The target is a bacterial Fe2OG dioxygenase domain-containing protein. The site of interest is one of its beta strands, together with the neighboring loops, and the binder is a 77-residue miniprotein. Every structure and binding effect described here is a model's prediction, and none is an experimental result.

The target sequence: MNEIQSNRESSEPGVPTETNDALSSVKLFKPGVPNRQFNELMRVFPHSHFVKLFQEDFRFYRTTFWYPLDRQPENIFESIAISLKPLASPSPNVIGVEWWFSVLVTNETPQWILPCHFDRDDMAVAEKDLARVHHPDRASVLFLNAVPYGELVVTDQVLTEKGTRPKQPKEMHFIRPAKNLYTVFPGYMYHGVIGRMWRPMKNTKLRIAMAVNWWTAQPAATYLNDSRECMRLFRLDAKPMSP

The starting binder: MYTLIFNFHDLKSFKEEIERIKRYLYQQFKGDFTAEITELGKGRLKIRFDFDEENKEKVDKLLDKIIFIILKILFEK

Predicted structure:
Amino acid sequence: MNEIQSNRESSEPGVPTETNDALSSVKLFKPGVPNRQFNELMRVFPHSHFVKLFQEDFRFYRTTFWYPLDRQPENIFESIAISLKPLASPSPNVIGVEWWFSVLVTNETPQWILPCHFDRDDMAVAEKDLARVHHPDRASVLFLNAVPYGELVVTDQVLTEKGTRPKQPKEMHFIRPAKNLYTVFPGYMYHGVIGRMWRPMKNTKLRIAMAVNWWTAQPAATYLNDSRECMRLFRLDAKPMSP
Amino acid sequence: MYTLIFNFHDLKSFKEEIERIKRYLYQQFKGDFTAEITELGKGRLKIRFDFDEENKEKVDKLLDKIIFIILKILFEK
């Protein structure tokens, strides 16, 4: 109830109660974007195209894209980021988004498909200044499909000078992927993707999500590209966007 | 104490699943720890584990298994 919101950003005055859970900052929205916009995304980048790119080189999905929010959107992905902004409720100091596709396959459960980690700016590591580790203002995920596995796990653990604390999570949130489900959480939180029961994969069935990190400064990331290059890099047809 | 929050966004009653989870936990742990299971609203289930500190290492070793069994019960219908 308190953590599941739909279309509350328009004019509806519903407010969360003070009886929220300890991790009330993990929020879920369904639909994430308007259904017409979600359908356009899936038309531009259908599941079969993800499968094709994954078969050619699954490392394509390590590439991330930078979209400065002071520029009008020029493609469907940038338009989606604009639509997600009211739900993400980023701080006023956010200047842009780093976005990418998280594409995962699993043949085995139980196990971590993507081990828990912190999202962080690599600049602190390169400068040997770990005291200046930067996290996004908000981390967020728009799920593109429902699969029987691949829950996003978000914990109450944070990165400190002494490492990850608390060493064992006191609270864990498990979010089942679903079509056009958007989840948002503070960018400093420890998170990962967990598998479930092993199942043979007869067809290439991918867990596909669009990750969107909200930054107060452009991160120093190894494979960061201008968001306008995504259509070329993903071999997609350019489409004029609705107004 | 550990808190697990499972977020489903479908309209769903968890009554049968809660009973199966309770039976599994009773079989595994009996009186070594307790679990409180609460439906938080449509699509959300909260499970809280309480245990004596002397049992923490045992619980930590089994936590992943417990999570995977609960996920199986909640998803597999």

At the outset, the binder's first strand pairs with the target through backbone hydrogen bonds to K170, M172, F174 and R176. Its second helix covers an adjacent patch that includes target Q111, E151, I194 and R196. Each mutant is built from, and compared with, the parent sequence, meaning the best design up to that point.

What does F6L+F8E do to the first strand? Binder F6 rests against target F174, and F8 against target R176. The pair is predicted to be deleterious. L6 still reaches F174 and E8 forms a salt bridge with R176, but the binder shifts and its N7 loses a backbone hydrogen bond to R176. The new charge pair may not make up for poorer strand pairing, though either replacement could be responsible.

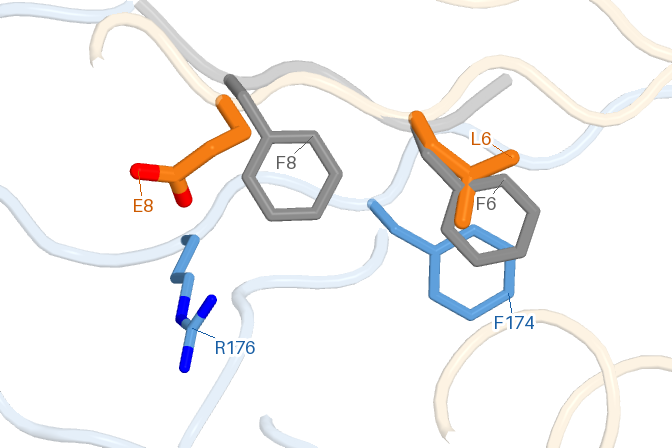
F6L+F8E beside target F174 and R176, with old side chains in gray, new ones in orange and target residues in blue. These views use one predicted model apiece and draw its polar contacts as dashes; the text goes by what most predictions agree on, which may be fewer bonds.

How does L4E fare, given that binder L4 lies against target M172 and F174? This mutant ranks lower. The binder adopts a different pose, with E4 beside target K170, probably because a charged carboxylate is a poor match for the nonpolar surface that leucine covers.

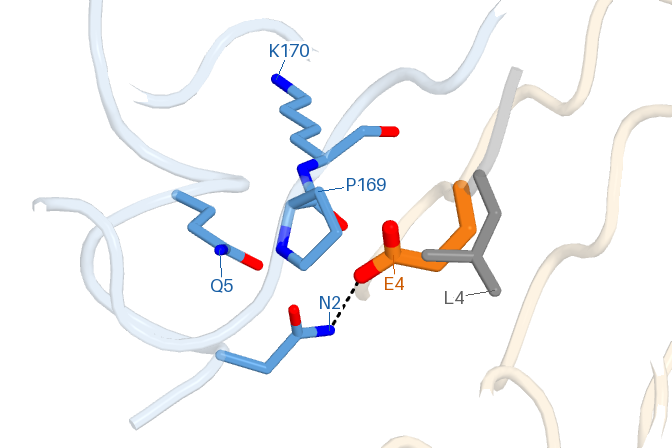
L4E with target N2, Q5, P169 and K170, the old binder overlaid on the new pose.

What about D64M+F75L in the second helix? Binder D64 only grazes target W112, while F75 contacts target P148, R176 and R196. The result is a predicted gain, and this mutant becomes the parent sequence. M64 still only grazes W112, and L75 keeps P148 and R176 while trading R196 for target Y149. Removing a charge near a tryptophan may help, or leucine may fit better; the two effects cannot be separated.

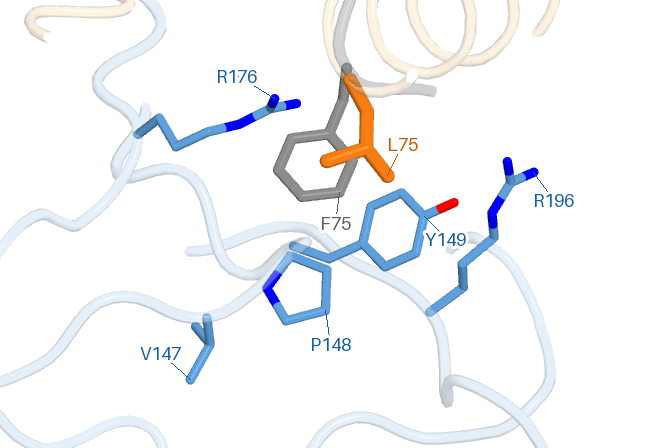
F75L among target V147, P148, Y149, R176 and R196.

Does M1I matter, at a binder terminus that just brushes target K170? It is predicted to be neutral and is not kept. I1 is equally peripheral, which likely explains the result, even though binder I5 picks up target L23 and binder F68 picks up target R196.

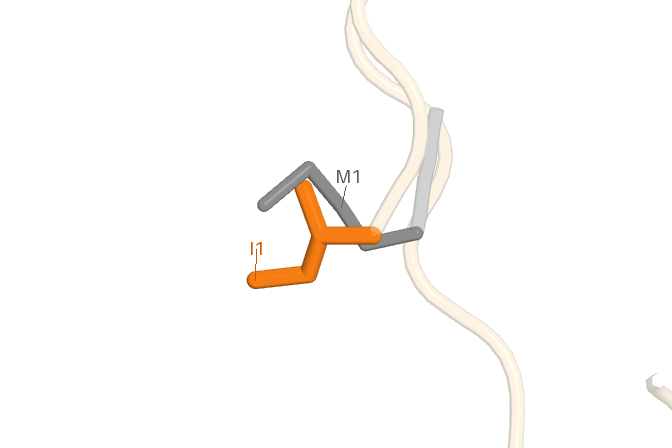
M1I, with no target residue near enough to be drawn.

What happens when F6Y adds a hydroxyl to the ring that meets target F174? The replacement is computed to be unfavorable. Y6 retains that contact, but binder H9 loses touch with target K30. The hydroxyl gains no evident partner, so it may be awkward in this nonpolar spot.

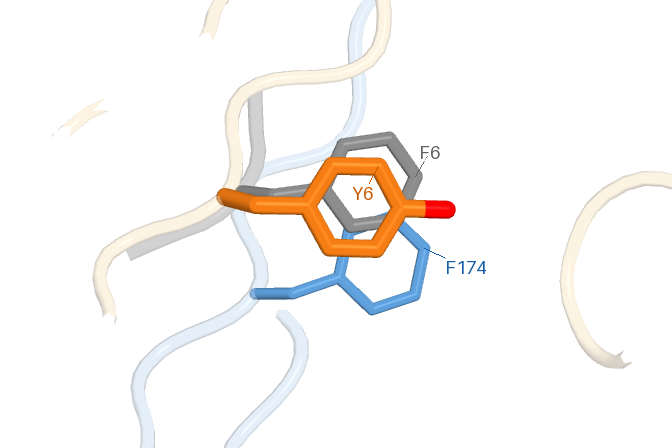
F6Y next to target F174.

How about L74A, which trims a helix residue in marginal contact with target R176? The mutant ranks about level with the parent sequence, so L74 stays. Alanine is just as marginal, while binder F68 adds contacts with target G195 and R196. The leucine side chain seems to contribute little to the interface.

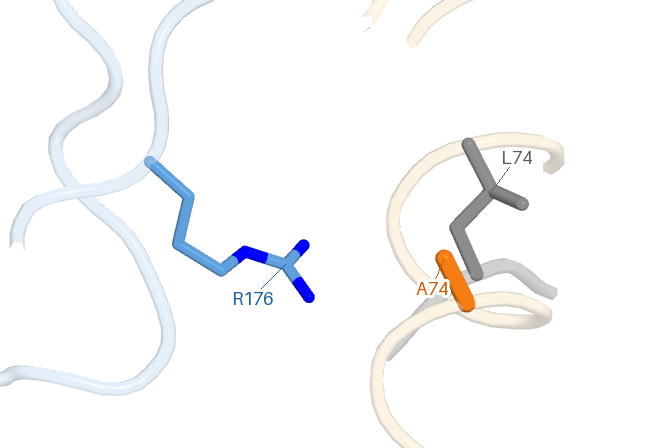
L74A near target R176.

What comes of F6W+F68L, which enlarges the ring against target F174 and removes the one against target I194? This is expected to be a weaker binder. W6 spans target M172 and F174, but L68 has no lasting target contact. The strand also slides, so that binder I5 pairs with target K170 and binder N7 with target M172, displacing binder T3. Either the bulk of tryptophan or the lost helix contact could account for the drop.

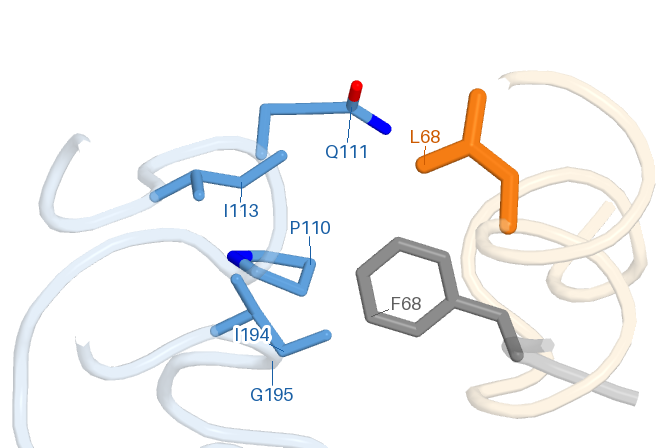
F68L with target P110, Q111, I113, I194 and G195.

Does the extra methylene of N7Q make a difference? Binder N7 touches target L28 and I175, pairs with target F174 and R176 through its backbone, and hydrogen bonds to the F174 backbone through its side chain. The change brings a predicted loss. Q7 preserves everything except that side-chain bond, suggesting that the longer amide is out of position to make it.

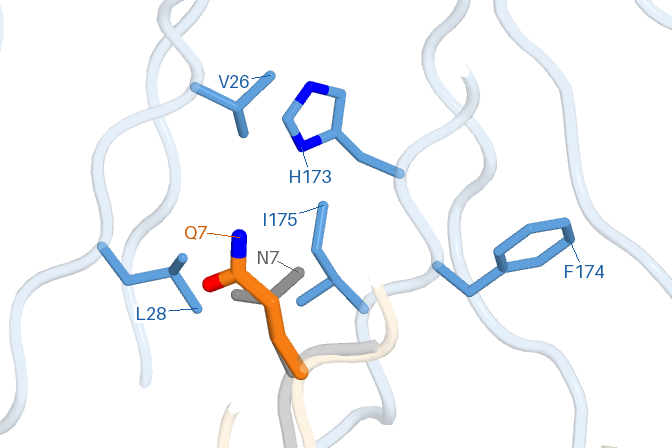
N7Q among target V26, L28, H173, F174 and I175.

What if F8H puts a more polar ring where binder F8 leans on target R176? The predicted effect is neutral, and the replacement is not carried forward. H8 leans on the same arginine, so either flat ring appears adequate in this pose.

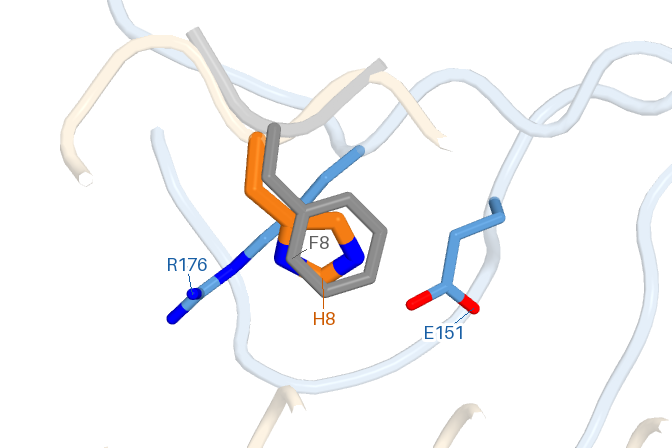
F8H beside target E151 and R176.

How does the interface respond to I5A+L71Q? Binder I5 lies across target E171 and H173, and L71 touches target I194. The predicted loss is large. A5 keeps its backbone hydrogen bonds and its contact with H173 but no longer reaches E171, while Q71 gives up I194 for a hydrogen bond to target E151. Thinning the hydrophobic packing of strand and helix at once is the likely cost, although the share of each is unknown.

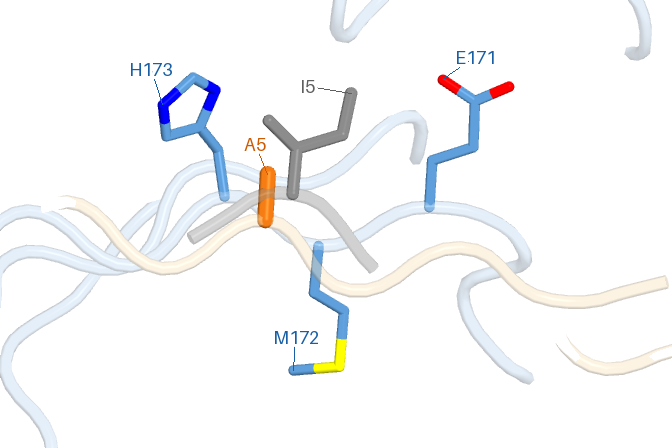
I5A with target E171, M172 and H173.

Can L40F have an effect from the second strand, where binder L40 makes no consistent contact with the target? The ranking is essentially unchanged, and leucine is retained. F40 makes no consistent contact either, so the larger side chain presumably has nothing to work with.

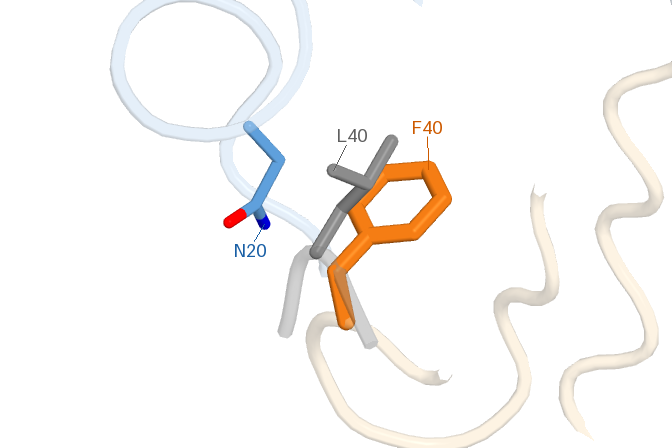
L40F near target N20.

What does F6K do, putting a lysine in place of the ring against target F174? This mutant ranks far lower, and the model cannot place it on the target with confidence. There are no reliable new contacts to interpret, but a charge is plausibly costly on this hydrophobic surface. Leucine, tyrosine and tryptophan also appear here in lower-ranking mutants, which hints at a specific fit for phenylalanine, though only tyrosine and lysine are tested alone.

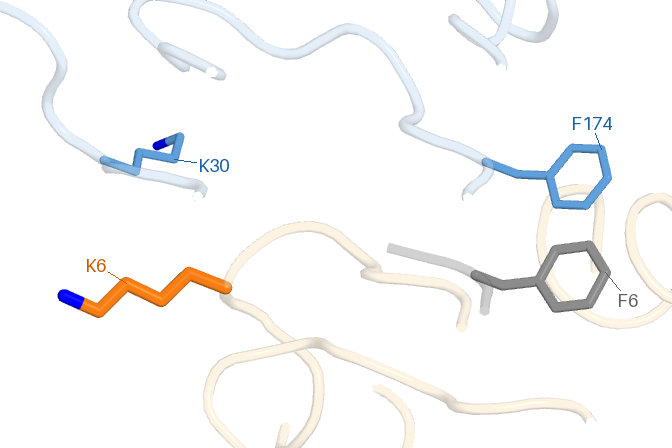
F6K overlaid on the earlier design's pose, with target K30 and F174.

Where does Y2T+K72S land? Binder Y2 lies along target Q168, P169 and K170, whereas K72 has no regular partner on the target. The combination is computed to be unfavorable. Neither T2 nor S72 holds a target contact, and the binder settles in a different pose. Losing the tyrosine's packing is a reasonable explanation, but K72S may contribute.

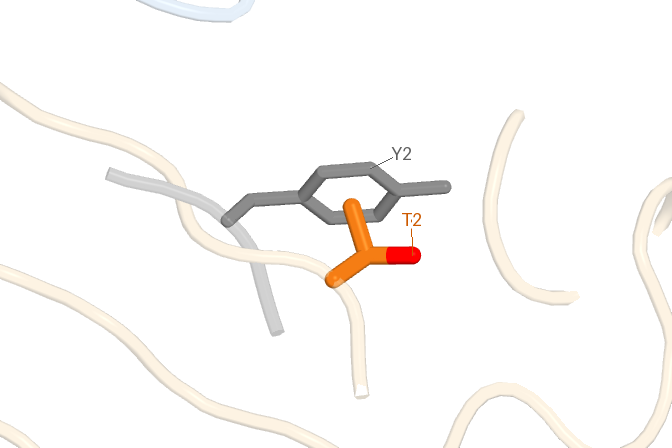
Y2T, with the old binder overlaid on the new pose and no target residue close enough to draw.

And N7I, which removes the amide that sits by target L28 and I175 and bonds to the backbone of target F174? It is predicted to be beneficial and joins the parent sequence. The strand slips by two residues: I7 takes over the former role of I5, touching target E171 and H173 and pairing with M172 and F174. Binder I5 now pairs with target K170, F6 gains target M172 and F8 gains target F174, while Y2 leaves target P169 and K170.

Isoleucine is beta-branched and well suited to strands, and it probably favors this new register in a way that glutamine does not. The earlier strand results therefore describe surroundings that have now changed.

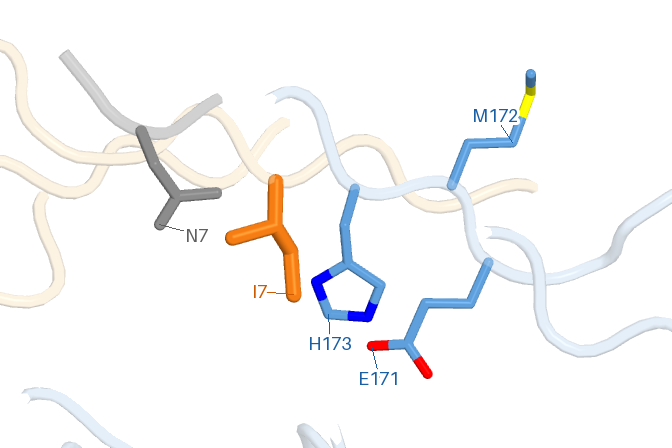
N7I with target E171, M172 and H173, the old binder overlaid on the new pose.

What follows from L4V+D60K, with binder L4 now against target K170 and D60 against target Q168? The mutant is expected to bind more weakly. The pose moves, and V4 only skims target P169 and K170, while K60 stays on Q168. Valine may be too short to hold this end of the strand, though the charge reversal could also matter.

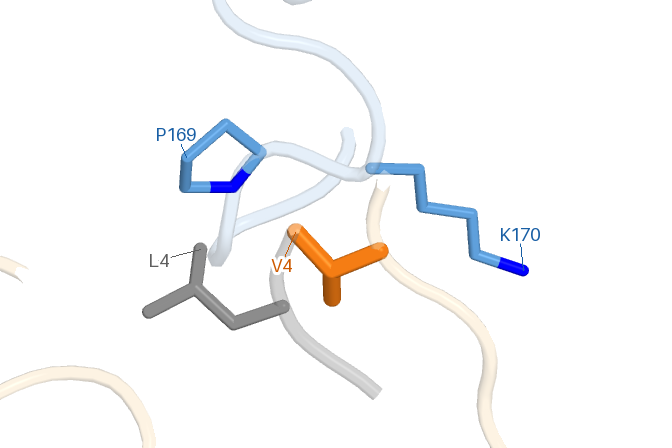
L4V beside target P169 and K170.

How does L11Y+L71K compare? Binder L11, in a loop, has only a glancing contact with target R176, while L71 sits against target E151 and I194. The pair is predicted to be deleterious. Y11 finds no stable partner, and K71 hydrogen bonds to the backbone of target Q111 while touching I194, G195 and M197.

The binder shifts and makes some new contacts, but its D10 loses a salt bridge to target K30, its I67 leaves target F174 and its L75 leaves target R176. Together with the L71Q mutant, this suggests that position 71 prefers a nonpolar side chain, although neither replacement is tested alone.

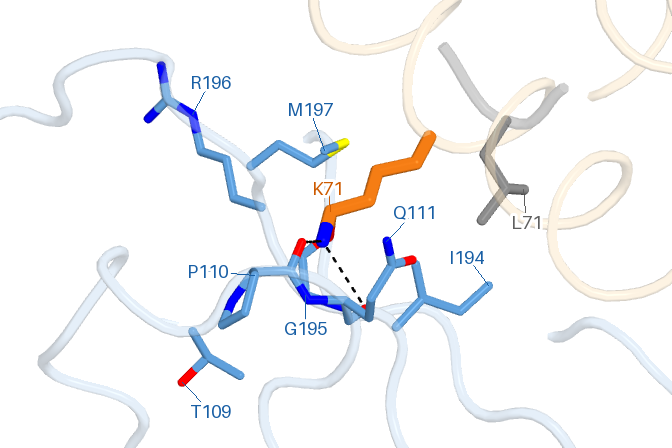
L71K among target T109, P110, Q111, I194, G195, R196 and M197.

What is the effect of F68Y+K72D? Binder F68 contacts target Q111, I194 and R196, and K72 scarcely reaches target W198. This mutant ranks higher, and both replacements pass into the parent sequence. Y68 keeps I194 and R196 and hydrogen bonds to the Q111 backbone, while D72 forms a salt bridge with R196. Either could supply the gain: the hydroxyl finds a partner without sacrificing the ring's packing, and an acid should suit this arginine-bearing loop better than a lysine.

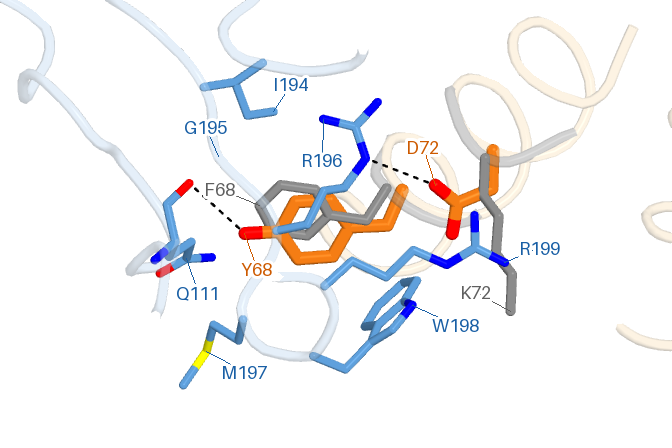
F68Y+K72D with target Q111, I194, G195, R196, M197, W198 and R199.

What does L75Y do where the binder's leucine meets target P148, Y149 and R176? It is computed to be favorable and is kept. Y75 stays against R176 and hydrogen bonds to the backbone of target F174, while binder Y68 adds a contact with target G195. Neither leucine nor the original phenylalanine can make that side-chain bond, which may outweigh the lost contacts with P148 and Y149.

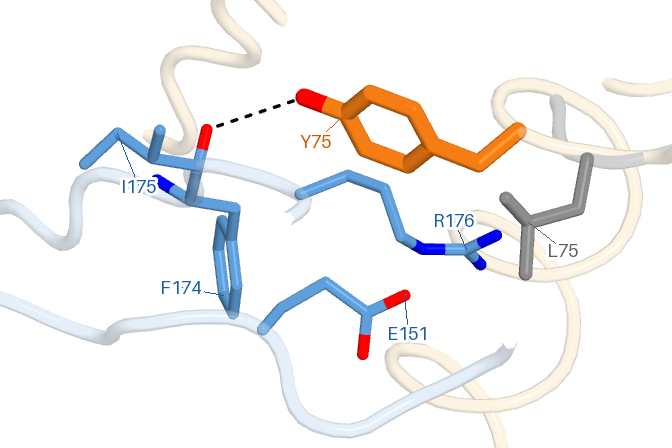
L75Y with target E151, F174, I175 and R176, the old binder overlaid on the new pose.

The best design overall is thus N7I+D64M+F68Y+K72D+F75Y relative to the start. It ranks far higher than the starting binder, and its interface is predicted with confidence.

Its sequence: MYTLIFIFHDLKSFKEEIERIKRYLYQQFKGDFTAEITELGKGRLKIRFDFDEENKEKVDKLLMKIIYIILDILYEK

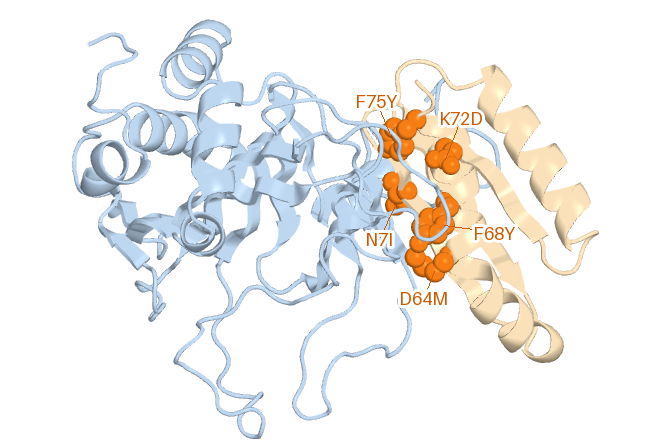
The final complex, with the target in pale blue, the binder in pale orange and side chains that differ from the start as orange spheres.

Against this target, the predictions favor a binder strand that pairs with the backbone of target K170, M172 and F174. In the final register, binder I5 and I7 provide beta-branched side chains over target E171 and H173, F6 covers target M172 and F174, and F8 also meets F174. Binder L4 lies against target K170 at one end. At the other, H9 hydrogen bonds to target H173 and F174, and D10 forms a salt bridge with target K30.

On the helix, the predictions favor nonpolar side chains at binder positions 64, 67 and 71, over the patch formed by target W112, M172, F174 and I194. Around them belong polar groups with definite partners: tyrosines at 68 and 75 that reach the backbone of target Q111 and F174, and an acid at 72 facing target R196 and R199.

The changes to avoid are charges or unpartnered hydroxyls against target M172 and F174 and, on the less direct evidence of double mutants, smaller side chains where the strand grips the target or a polar residue at binder position 71. The replacements tried at binder positions 1, 40 and 74 make little predicted difference. A new hydrogen bond or salt bridge is no guarantee of a gain, and seems to help most when the strand pairing and central hydrophobic packing survive alongside it.